Scientist: The binder covers a surface where exposed aromatic side chains and backbone groups lie alongside basic loops and an acidic spot. That surface belongs to a YprB ribonuclease H-like domain-containing protein, and the design is a 63-residue minibinder.

Target: MAGKEVVLDIETANTFQEVGAYDHSKLVISVIGCYFYETDEYKAYETHELADLWPRLERCDRIIGYNTKGFDLPVMNNYYPGNFLTFSNLDIMEEIERSLGHRLKLDDVASACLGYGKTGHGLQAVEWWKQGKKDEVKKYCLDDVRVTKELYEYGLKYQALAYADRLGGRKGIPVDFVHKAAEKATINLTMPF

Starting binder: MVKLILKDPSPDFKELFEKDPDIHESVKKYGGSFEVSEDIIFYFDTEEDAYGFLDFLIIYFFK

A model of the two together, with the target as the first chain:
């Protein structure tokens, strides 16, 4: 299946309102949650553990998430000397927008595709972190990673996602989550002679 | 006054914002208003309120 792909989601310790700017460089990560297909492992990382995460992301085939290009990756860049936006990425919300012409809530898509949605939201996780409830933040983060992973697998399987429109009809969202770079990879070896 | 502008949204996106009760509740929470025309424009009295609404959209509503 996805080989070395990684599904991830972050939680922050603060908000744009608290820092007084729409500026990802001022946000502080509390937790990065990951699912690694290579090892079939869920793991949550606090900021002091990120040095263990970076090599795994550098070796992965693709980062998978929901609005990761608009939020998670810019915030993660605060802790990394490179730029995660240059990595191979699948942003499910971007693919939905490309297909429909607009964005959807993760919860709406997950509910329609999987029969269940999210159990909380990121602003609650900010409050939990401030209260020292680190285990709750990690559990919430990994639950979102699981929802995102299952949504990715749904889109791979059916080549579509679904959502319920405001009139109650179920609509399809054609998507193509197949990793194109792996299909088009070319190995060019120059023989030294 | 602070404006947040969502430029050239699709008709379906306009309908989402016009009819989603969580959007309306959040705009009211931050003391703002919004209008849907060619663009979607949100109005807030302060930058602090506007950033609070952005937290809602980015961290809560879509994620």
């Amino acid at each position: 299946m996805a080989g070395k792909e990684v599904v991830l989601d972050i939680e922050t310790a603060n908000t744009f309102q608290e820092v007084g700017a729409y500026d990802h460089s001022k946000l502080v990560i509390s937790v990065i949650g990951c699912y690694f297909y290579e090892t079939d492992e869920y793991k949550a990382y606090e900021t002091h553990e990120l040095a263990d995460l970076w090599p795994r992301l550098e070796r992965c085939d693709r980062i998978i998430g929901y609005n990761t290009k608009g939020f998670d990756l810019p915030v993660m860049n605060n802790y990394y000397p490179g730029n995660f936006l240059t990595f191979s990425n699948l942003d499910i919300m971007e693919e939905i927008e490309r297909s429909l012409g607009h964005r959807l809530k993760l919860d709406d898509v997950a509910s329609a595709c999987l029969g269940y949605g999210k159990t909380g939201h990121g602003l609650q996780a900010v409050e939990w972190w401030k209260q020292g409830k680190k285990d709750e933040v990690k559990k919430y983060c990994l639950d979102d990673v699981r929802v995102t992973k299952e949504l990715y697998e749904y889109g791979l399987k059916y080549q579509a996602l679904a959502y319920a429109d405001r009139l109650g009809g179920r609509k399809g969202i054609p998507v193509d989550f197949v990793h194109k770079a792996a299909e088009k990879a070319t190995i060019n070896l120059t023989m030294p002679f | 006054m602070v404006k947040l502008i969502l430029k050239d949204p699709s008709p379906d996106f306009k309908e989402l914002f016009e009819k989603d009760p969580d959007i309306h509740e959040s705009v009211k929470k931050y003391g703002g208003s919004f209008e849907v025309s060619e663009d979607i424009i949100f109005y807030f009295d302060t930058e602090e309120d506007a950033y609070g609404f952005l937290d809602f959209l980015i961290i809560y509503f879509f994620k």

Colleague: The binder's third helix and tail make most of the contact, while its first helix lies by the basic loops. All structures and binding effects here are computed, not measured.

Scientist: Binder Tyr60, in the third helix, rests against target His121 and Leu123. Would p.Tyr60Thr make binding worse or better?

Colleague: Better, by prediction, so it is carried forward. Threonine keeps the contact with target His121 and gives up Leu123, which suggests that a large ring is more than this spot needs.

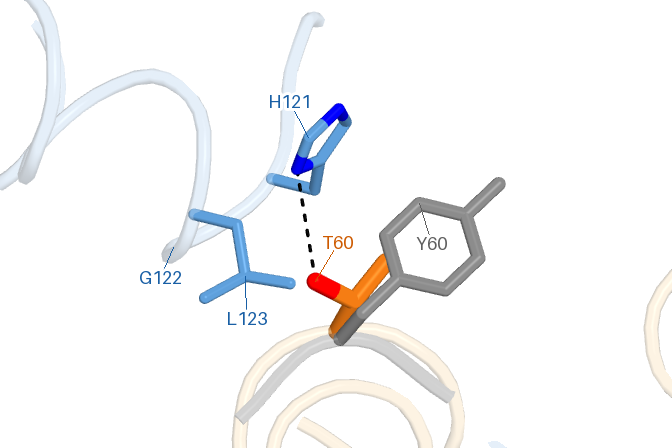
The p.Tyr60Thr substitution, with the old side chain gray, the new one orange, and target His121, Gly122 and Leu123 blue. Each close-up shows one of several predicted models, with close polar atoms joined by dashes; a bond that most other predictions lack is treated as absent in the text.

Scientist: Binder loop residue Ser10 grazes target Gly101 and His102, and Lys19 in the first helix has no lasting contact. With p.Ser10Asn and p.Lys19Glu, is the binder stronger or weaker?

Colleague: Stronger in the model, and both stay. Asn10 hydrogen-bonds to the target's Gly101 backbone and touches His102, while Glu19 forms a salt bridge with target Arg166. Either interaction could explain the gain.

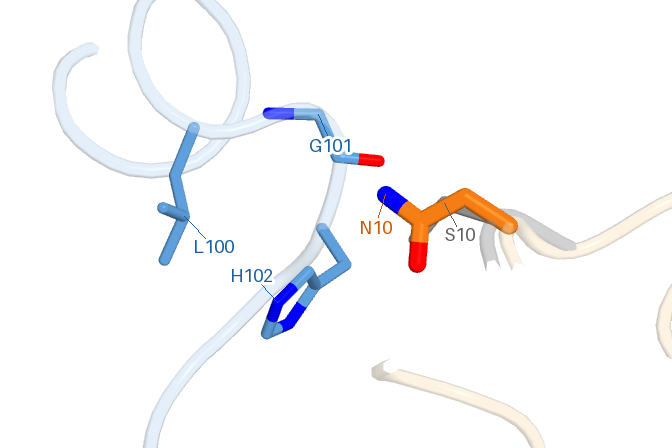
The p.Ser10Asn substitution beside target Leu100, Gly101 and His102.

Scientist: Say p.Asn10Met replaces that hydrogen-bonding asparagine. Gain, loss, or no real change?

Colleague: A predicted loss, so Asn10 stays. Methionine only leans on target Gly101, and the missing backbone hydrogen bond is the likely cost.

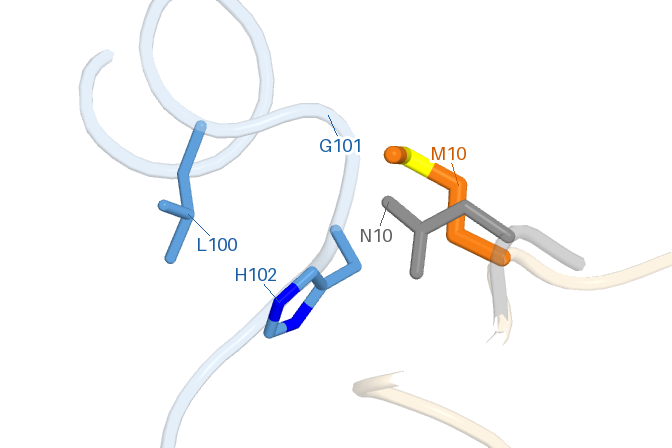
The p.Asn10Met substitution beside target Leu100, Gly101 and His102.

Scientist: In the third helix, binder Tyr51 covers target Phe16, Gln17, Gly20, Ala21 and Tyr22. The binder's terminal Lys63 forms salt bridges with target Asp9 and Asp72. Do p.Tyr51Phe and p.Lys63Tyr, together with p.Asn10Gln, improve complementarity?

Colleague: No, predicted binding worsens greatly. Tyr63 hydrogen-bonds to target Asp72 but cannot form the salt bridges, Gln10 loses the backbone bond, and Phe51 keeps its neighbors. Removing a positive charge from an acidic spot is a plausible cause, though it is not isolated.

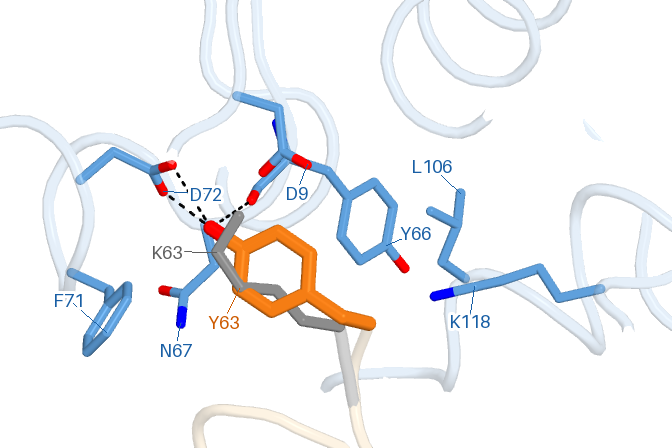
The p.Lys63Tyr substitution among target Asp9, Tyr66, Asn67 and Asp72.

Scientist: Rank p.Tyr51Phe alone, on that same patch, against the best design so far. Which binds more strongly?

Colleague: Neither; the predictions look equivalent, and Tyr51 stays. Phenylalanine meets the same target residues, so the hydroxyl seems dispensable. That points to binder positions 10 and 63 for the previous loss.

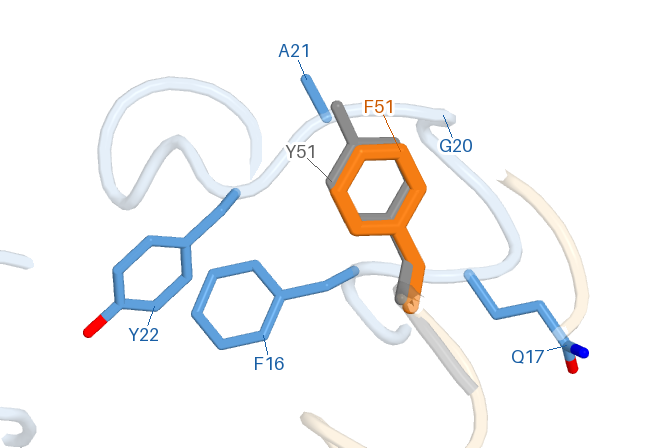
The p.Tyr51Phe substitution against target Phe16, Gln17 and Tyr22.

Scientist: Binder Thr60 touches target His121. Phe62, in the binder's tail, nestles against target Met93, Arg103 and Leu104. Would p.Thr60Trp with p.Phe62Tyr make binding worse or better?

Colleague: Worse, as modelled. Trp60 adds target Leu123 and Tyr62 keeps the old contacts, but binder Asn10, Phe13 and Glu19 each lose some packing. Added bulk may shift the binder, though neither substitution can be singled out.

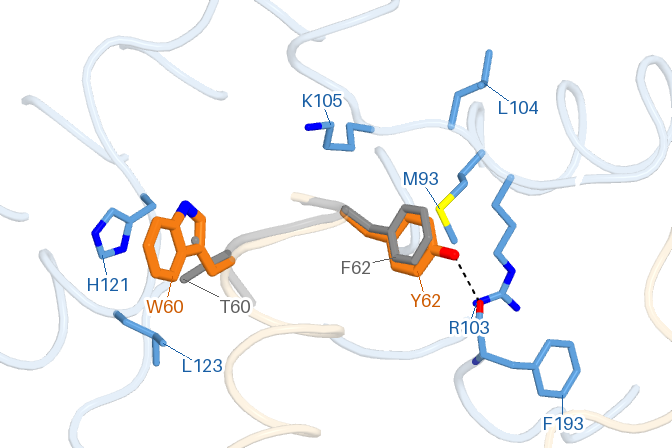
The p.Phe62Tyr and p.Thr60Trp substitutions with target Met93, Arg103, Leu104, His121 and Leu123.

Scientist: Binder Ile58, in the third helix, sits against target Tyr22 and Phe71. If p.Ile58Val accompanies p.Thr60Trp, is the variant stronger or weaker?

Colleague: Weaker, by prediction. Val58 adds target Phe16 and Trp60 touches only His121, while binder Phe13 loses target Arg103 and binder Phe62 loses its backbone bond to target Leu106. Tryptophan is common to both losses, making it a suspect without clearing valine.

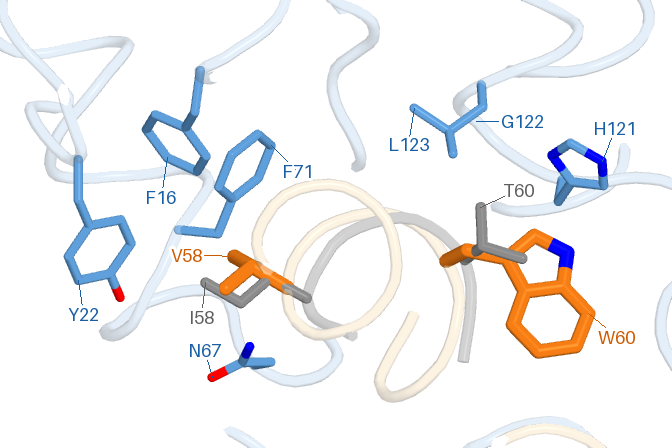
The p.Ile58Val and p.Thr60Trp substitutions with target Phe16, Tyr22, Phe71 and His121.

Scientist: Binder Glu19 pairs with target Arg166, and Ile58 has those aromatic neighbors. Say we introduce p.Glu19Ile and p.Ile58Arg. Gain, loss, or no real change?

Colleague: A large predicted loss. The variant cannot be placed reliably on the target, so its contacts are unknown. Removing an acid beside arginine and putting a charge into a hydrophobic patch could both hurt.

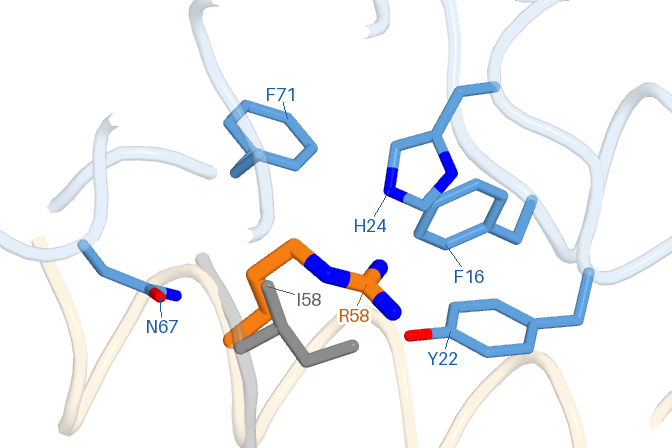
The p.Ile58Arg substitution, with the variant overlaid on the earlier design's pose, near target Phe16, Tyr22 and Phe71.

Scientist: In the binder, first-helix Phe13 touches target His102 and Arg103, third-helix Glu48 meets target Gln17, and Phe62 lies by target Met93. Do p.Phe13Glu, p.Glu48Ser and p.Phe62Tyr improve the fit?

Colleague: Yes, computed binding improves, and all three join the best design so far. Glu13 forms a salt bridge with target Arg103, Ser48 adds a hydrogen bond to target Gln17, and Tyr62 preserves the old contacts. The new polar pairings may be responsible, but the credit cannot be divided.

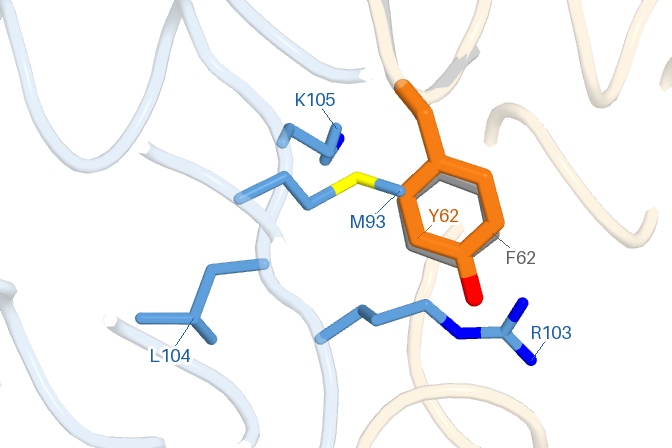
The p.Phe62Tyr substitution beside target Met93, Arg103, Leu104 and Lys105.

Scientist: Binder Asp55, in the third helix, hydrogen-bonds to target Thr15 and the backbone of Phe16 and Gln17. How does p.Asp55His rank against the best design so far?

Colleague: The existing design is predicted to bind far more strongly. Histidine reaches target Leu27 and Phe71 but loses the bonds to Thr15 and Gln17. A compact carboxylate probably suits this loop's hydrogen-bond donors in a way that extra packing cannot replace.

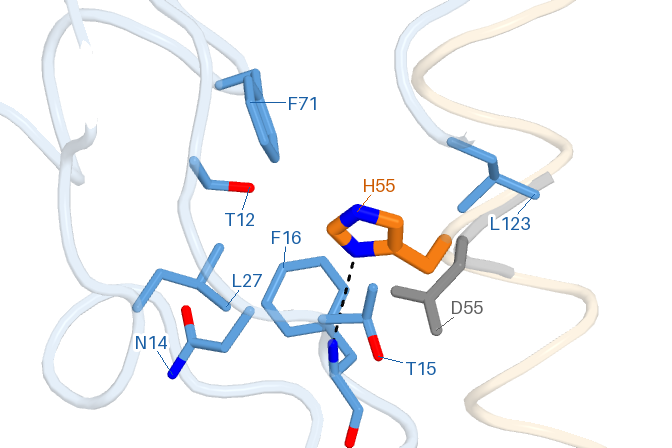
The p.Asp55His substitution among target Thr15, Phe16, Leu27 and Phe71.

Scientist: Next along that helix, binder Phe56 only brushes target Leu123, while Tyr62 lies against target Met93, Arg103 and Leu104. Would p.Phe56Trp with p.Tyr62Ile be worse or better?

Colleague: Far worse, in the prediction. Trp56 skims target His121, and Ile62 moves to target Asn67 and Phe71. Binder Glu13 also ends up near the like-charged target Glu97. An aromatic ring at 62 may hold the tail in place, although the tryptophan could contribute to the loss.

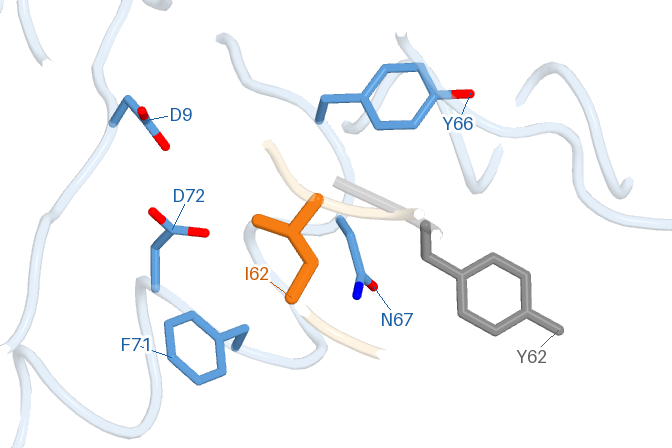
The p.Tyr62Ile substitution, with the old binder overlaid on the new pose, near target Asn67 and Phe71.

Scientist: Binder Tyr51 still covers the target patch from Phe16 to Tyr22. Would you call p.Tyr51Asn stronger or weaker?

Colleague: Neither; modelled binding is comparable, and tyrosine stays. Asparagine keeps target Phe16, Gln17 and Ala21 while losing Gly20 and Tyr22, so the ring's broader coverage apparently adds little.

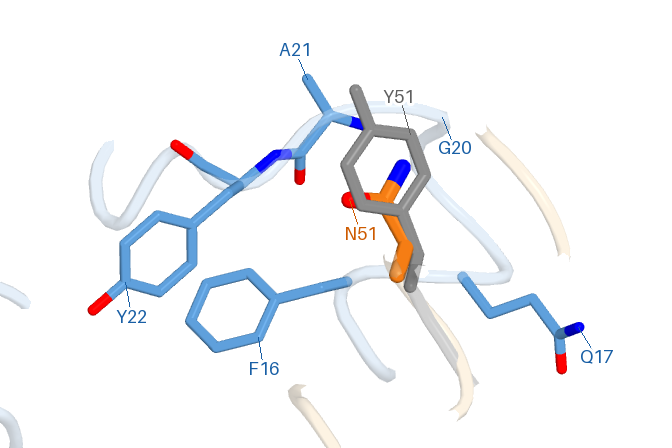
The p.Tyr51Asn substitution against target Phe16, Gln17, Ala21 and Tyr22.

Scientist: Binder Ile59 contacts target Phe71, Gly122 and Leu123, flanked by Ile58 on the target's aromatics and Thr60 on its His121. Say we combine p.Ile58Val, p.Ile59Met and p.Thr60Tyr. Gain, loss, or no real change?

Colleague: A predicted loss. Met59 adds target Thr15 and a backbone bond to Gly122, but Val58 loses target Tyr22, and Tyr60 gains no partner. Reversing the earlier favorable change at 60 may explain part of it, as may thinner packing at 58.

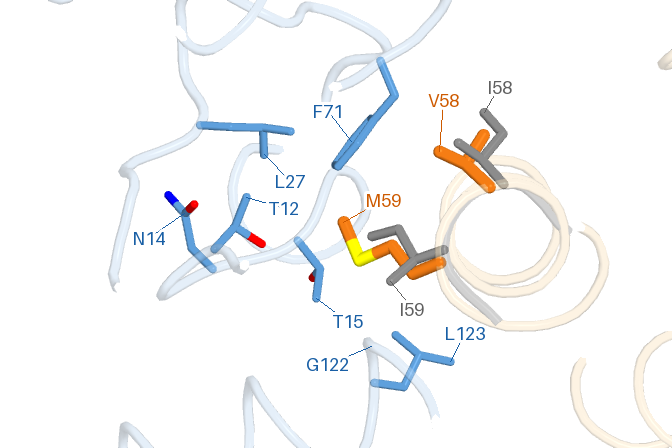
The p.Ile59Met and p.Ile58Val substitutions near target Thr15, Phe71, Gly122 and Leu123.

Scientist: In the binder's first helix, Asp12 touches target His102 and Leu16 grazes target Arg103. Do p.Asp12Tyr and p.Leu16Tyr, with p.Tyr51Trp on the target's Phe16 patch, improve complementarity?

Colleague: No, computed binding worsens sharply. Tyr12 keeps its contact, Tyr16 hydrogen-bonds to target Asp108 and the Lys105 backbone, and Trp51 loses target Phe16 but bonds to the Gly20 backbone. Binder Glu13 again approaches target Glu97, which may repel it, but the contacts do not readily explain so large a loss.

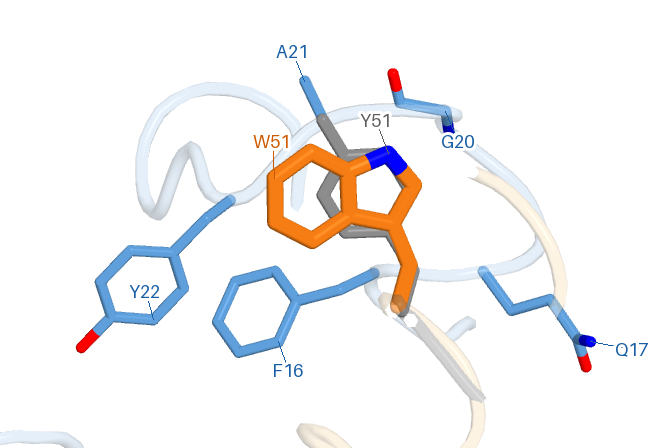
The p.Tyr51Trp substitution against target Phe16, Gly20 and Tyr22.

Scientist: With binder Tyr51 still on that patch, rank p.Tyr51Phe against the best design so far, which now carries Glu13, Ser48 and Tyr62.

Colleague: They look equivalent in the prediction, so Tyr51 remains. Phenylalanine has the same contacts, and the hydroxyl seems unnecessary in this background too.

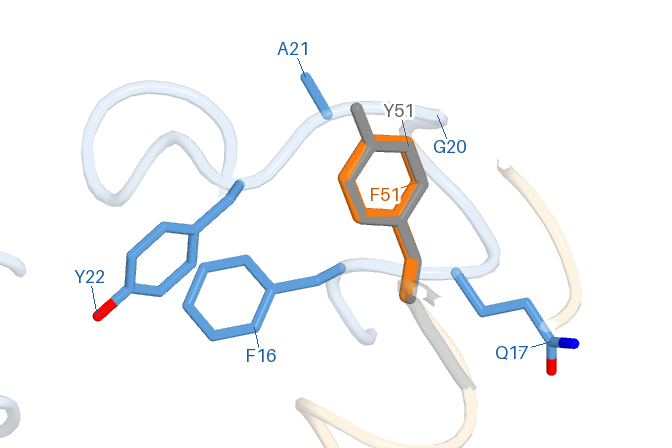
The p.Tyr51Phe substitution beside target Phe16, Gln17 and Tyr22.

Scientist: Binder Phe56 makes only glancing contact with target Leu123. Would p.Phe56Asp make binding worse or better?

Colleague: Better, as modelled, and it is kept. Aspartate hardly reaches Leu123 either. Elsewhere, binder Glu19 regains a lapsed salt bridge with target Arg166, Tyr62 gains target Lys105 but loses its backbone bond to Leu106, and binder Asp12 leaves target His102. The local contacts do not explain the gain, which may be indirect.

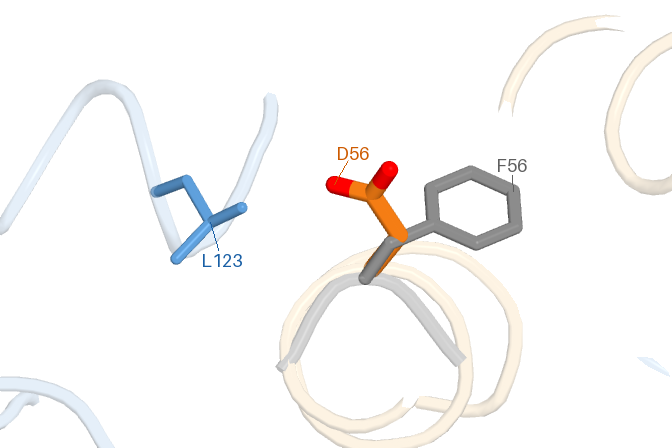
The p.Phe56Asp substitution near target Leu123.

Scientist: Binder Glu13 now touches only target His102, Gly32 sits in a binder loop without lasting contact, and Thr60 meets target His121. With p.Glu13Ile, p.Gly32Ala and p.Thr60Tyr, is the binder stronger or weaker?

Colleague: Much weaker, by prediction. Contacts at those positions are unchanged, though binder Asn10 loses a hydrogen bond to the target's Leu100 backbone. A ring at 60 again accompanies a loss, but the size of the drop is unexplained.

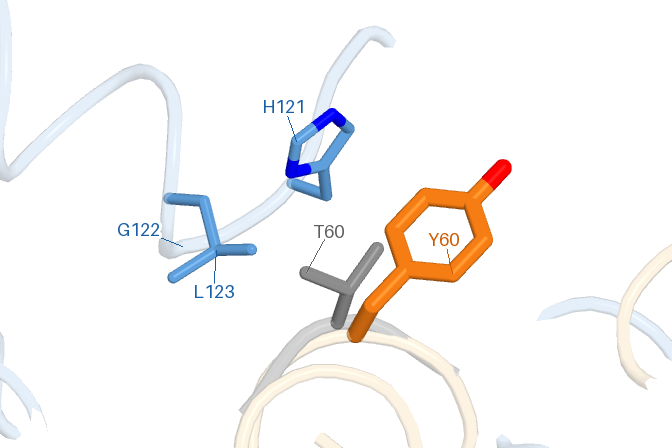
The p.Thr60Tyr substitution beside target His121, Gly122 and Leu123.

Scientist: Which design comes out best overall?

Colleague: The one carrying p.Ser10Asn, p.Phe13Glu, p.Lys19Glu, p.Glu48Ser, p.Phe56Asp, p.Tyr60Thr and p.Phe62Tyr. It is predicted to bind far better than the start, with a confidently modelled interface.

Final binder: MVKLILKDPNPDEKELFEEDPDIHESVKKYGGSFEVSEDIIFYFDTESDAYGFLDDLIITFYK

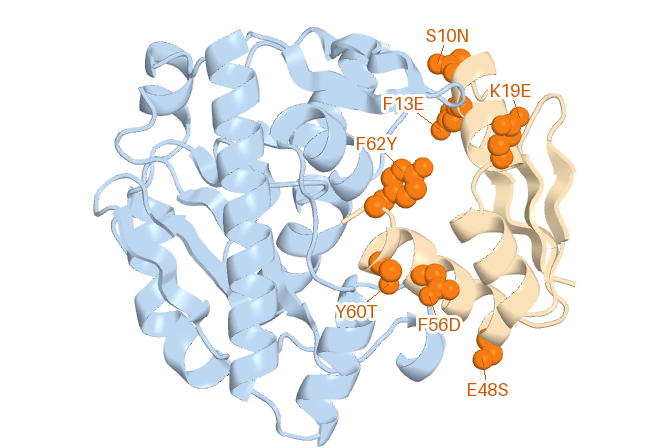
The whole final complex, with the target pale blue, the binder pale orange, and side chains that differ from the start as orange spheres.

Scientist: So what does this target want from a binder?

Colleague: The predictions favor a hydrophobic center with well-matched polar groups around it. Binder Ile58 and Ile59 cover the target's Tyr22, Phe71 and Leu123. Single substitutions support Asp55 and Asn10, both hydrogen-bonded to target backbone, along with a small threonine at 60 and aspartate over phenylalanine at the marginal position 56.

Combined substitutions suggest, less certainly, an aromatic at binder position 62, lysine at 63 for target Asp9 and Asp72, serine at 48 for target Gln17, and acids facing the basic loops. In the final model, binder Glu15 and Glu19 pair with target Arg166, and binder Asp20 and Asp22 with target Lys105. Position 51 accepts tyrosine, phenylalanine or asparagine about equally.

The predictions disfavor histidine at 55, methionine at 10 and large rings at 60, and possibly a charge at 58 or the loss of one at 63. Extra contacts alone are a poor guide, especially when they displace hydrogen bonds to the target's loops.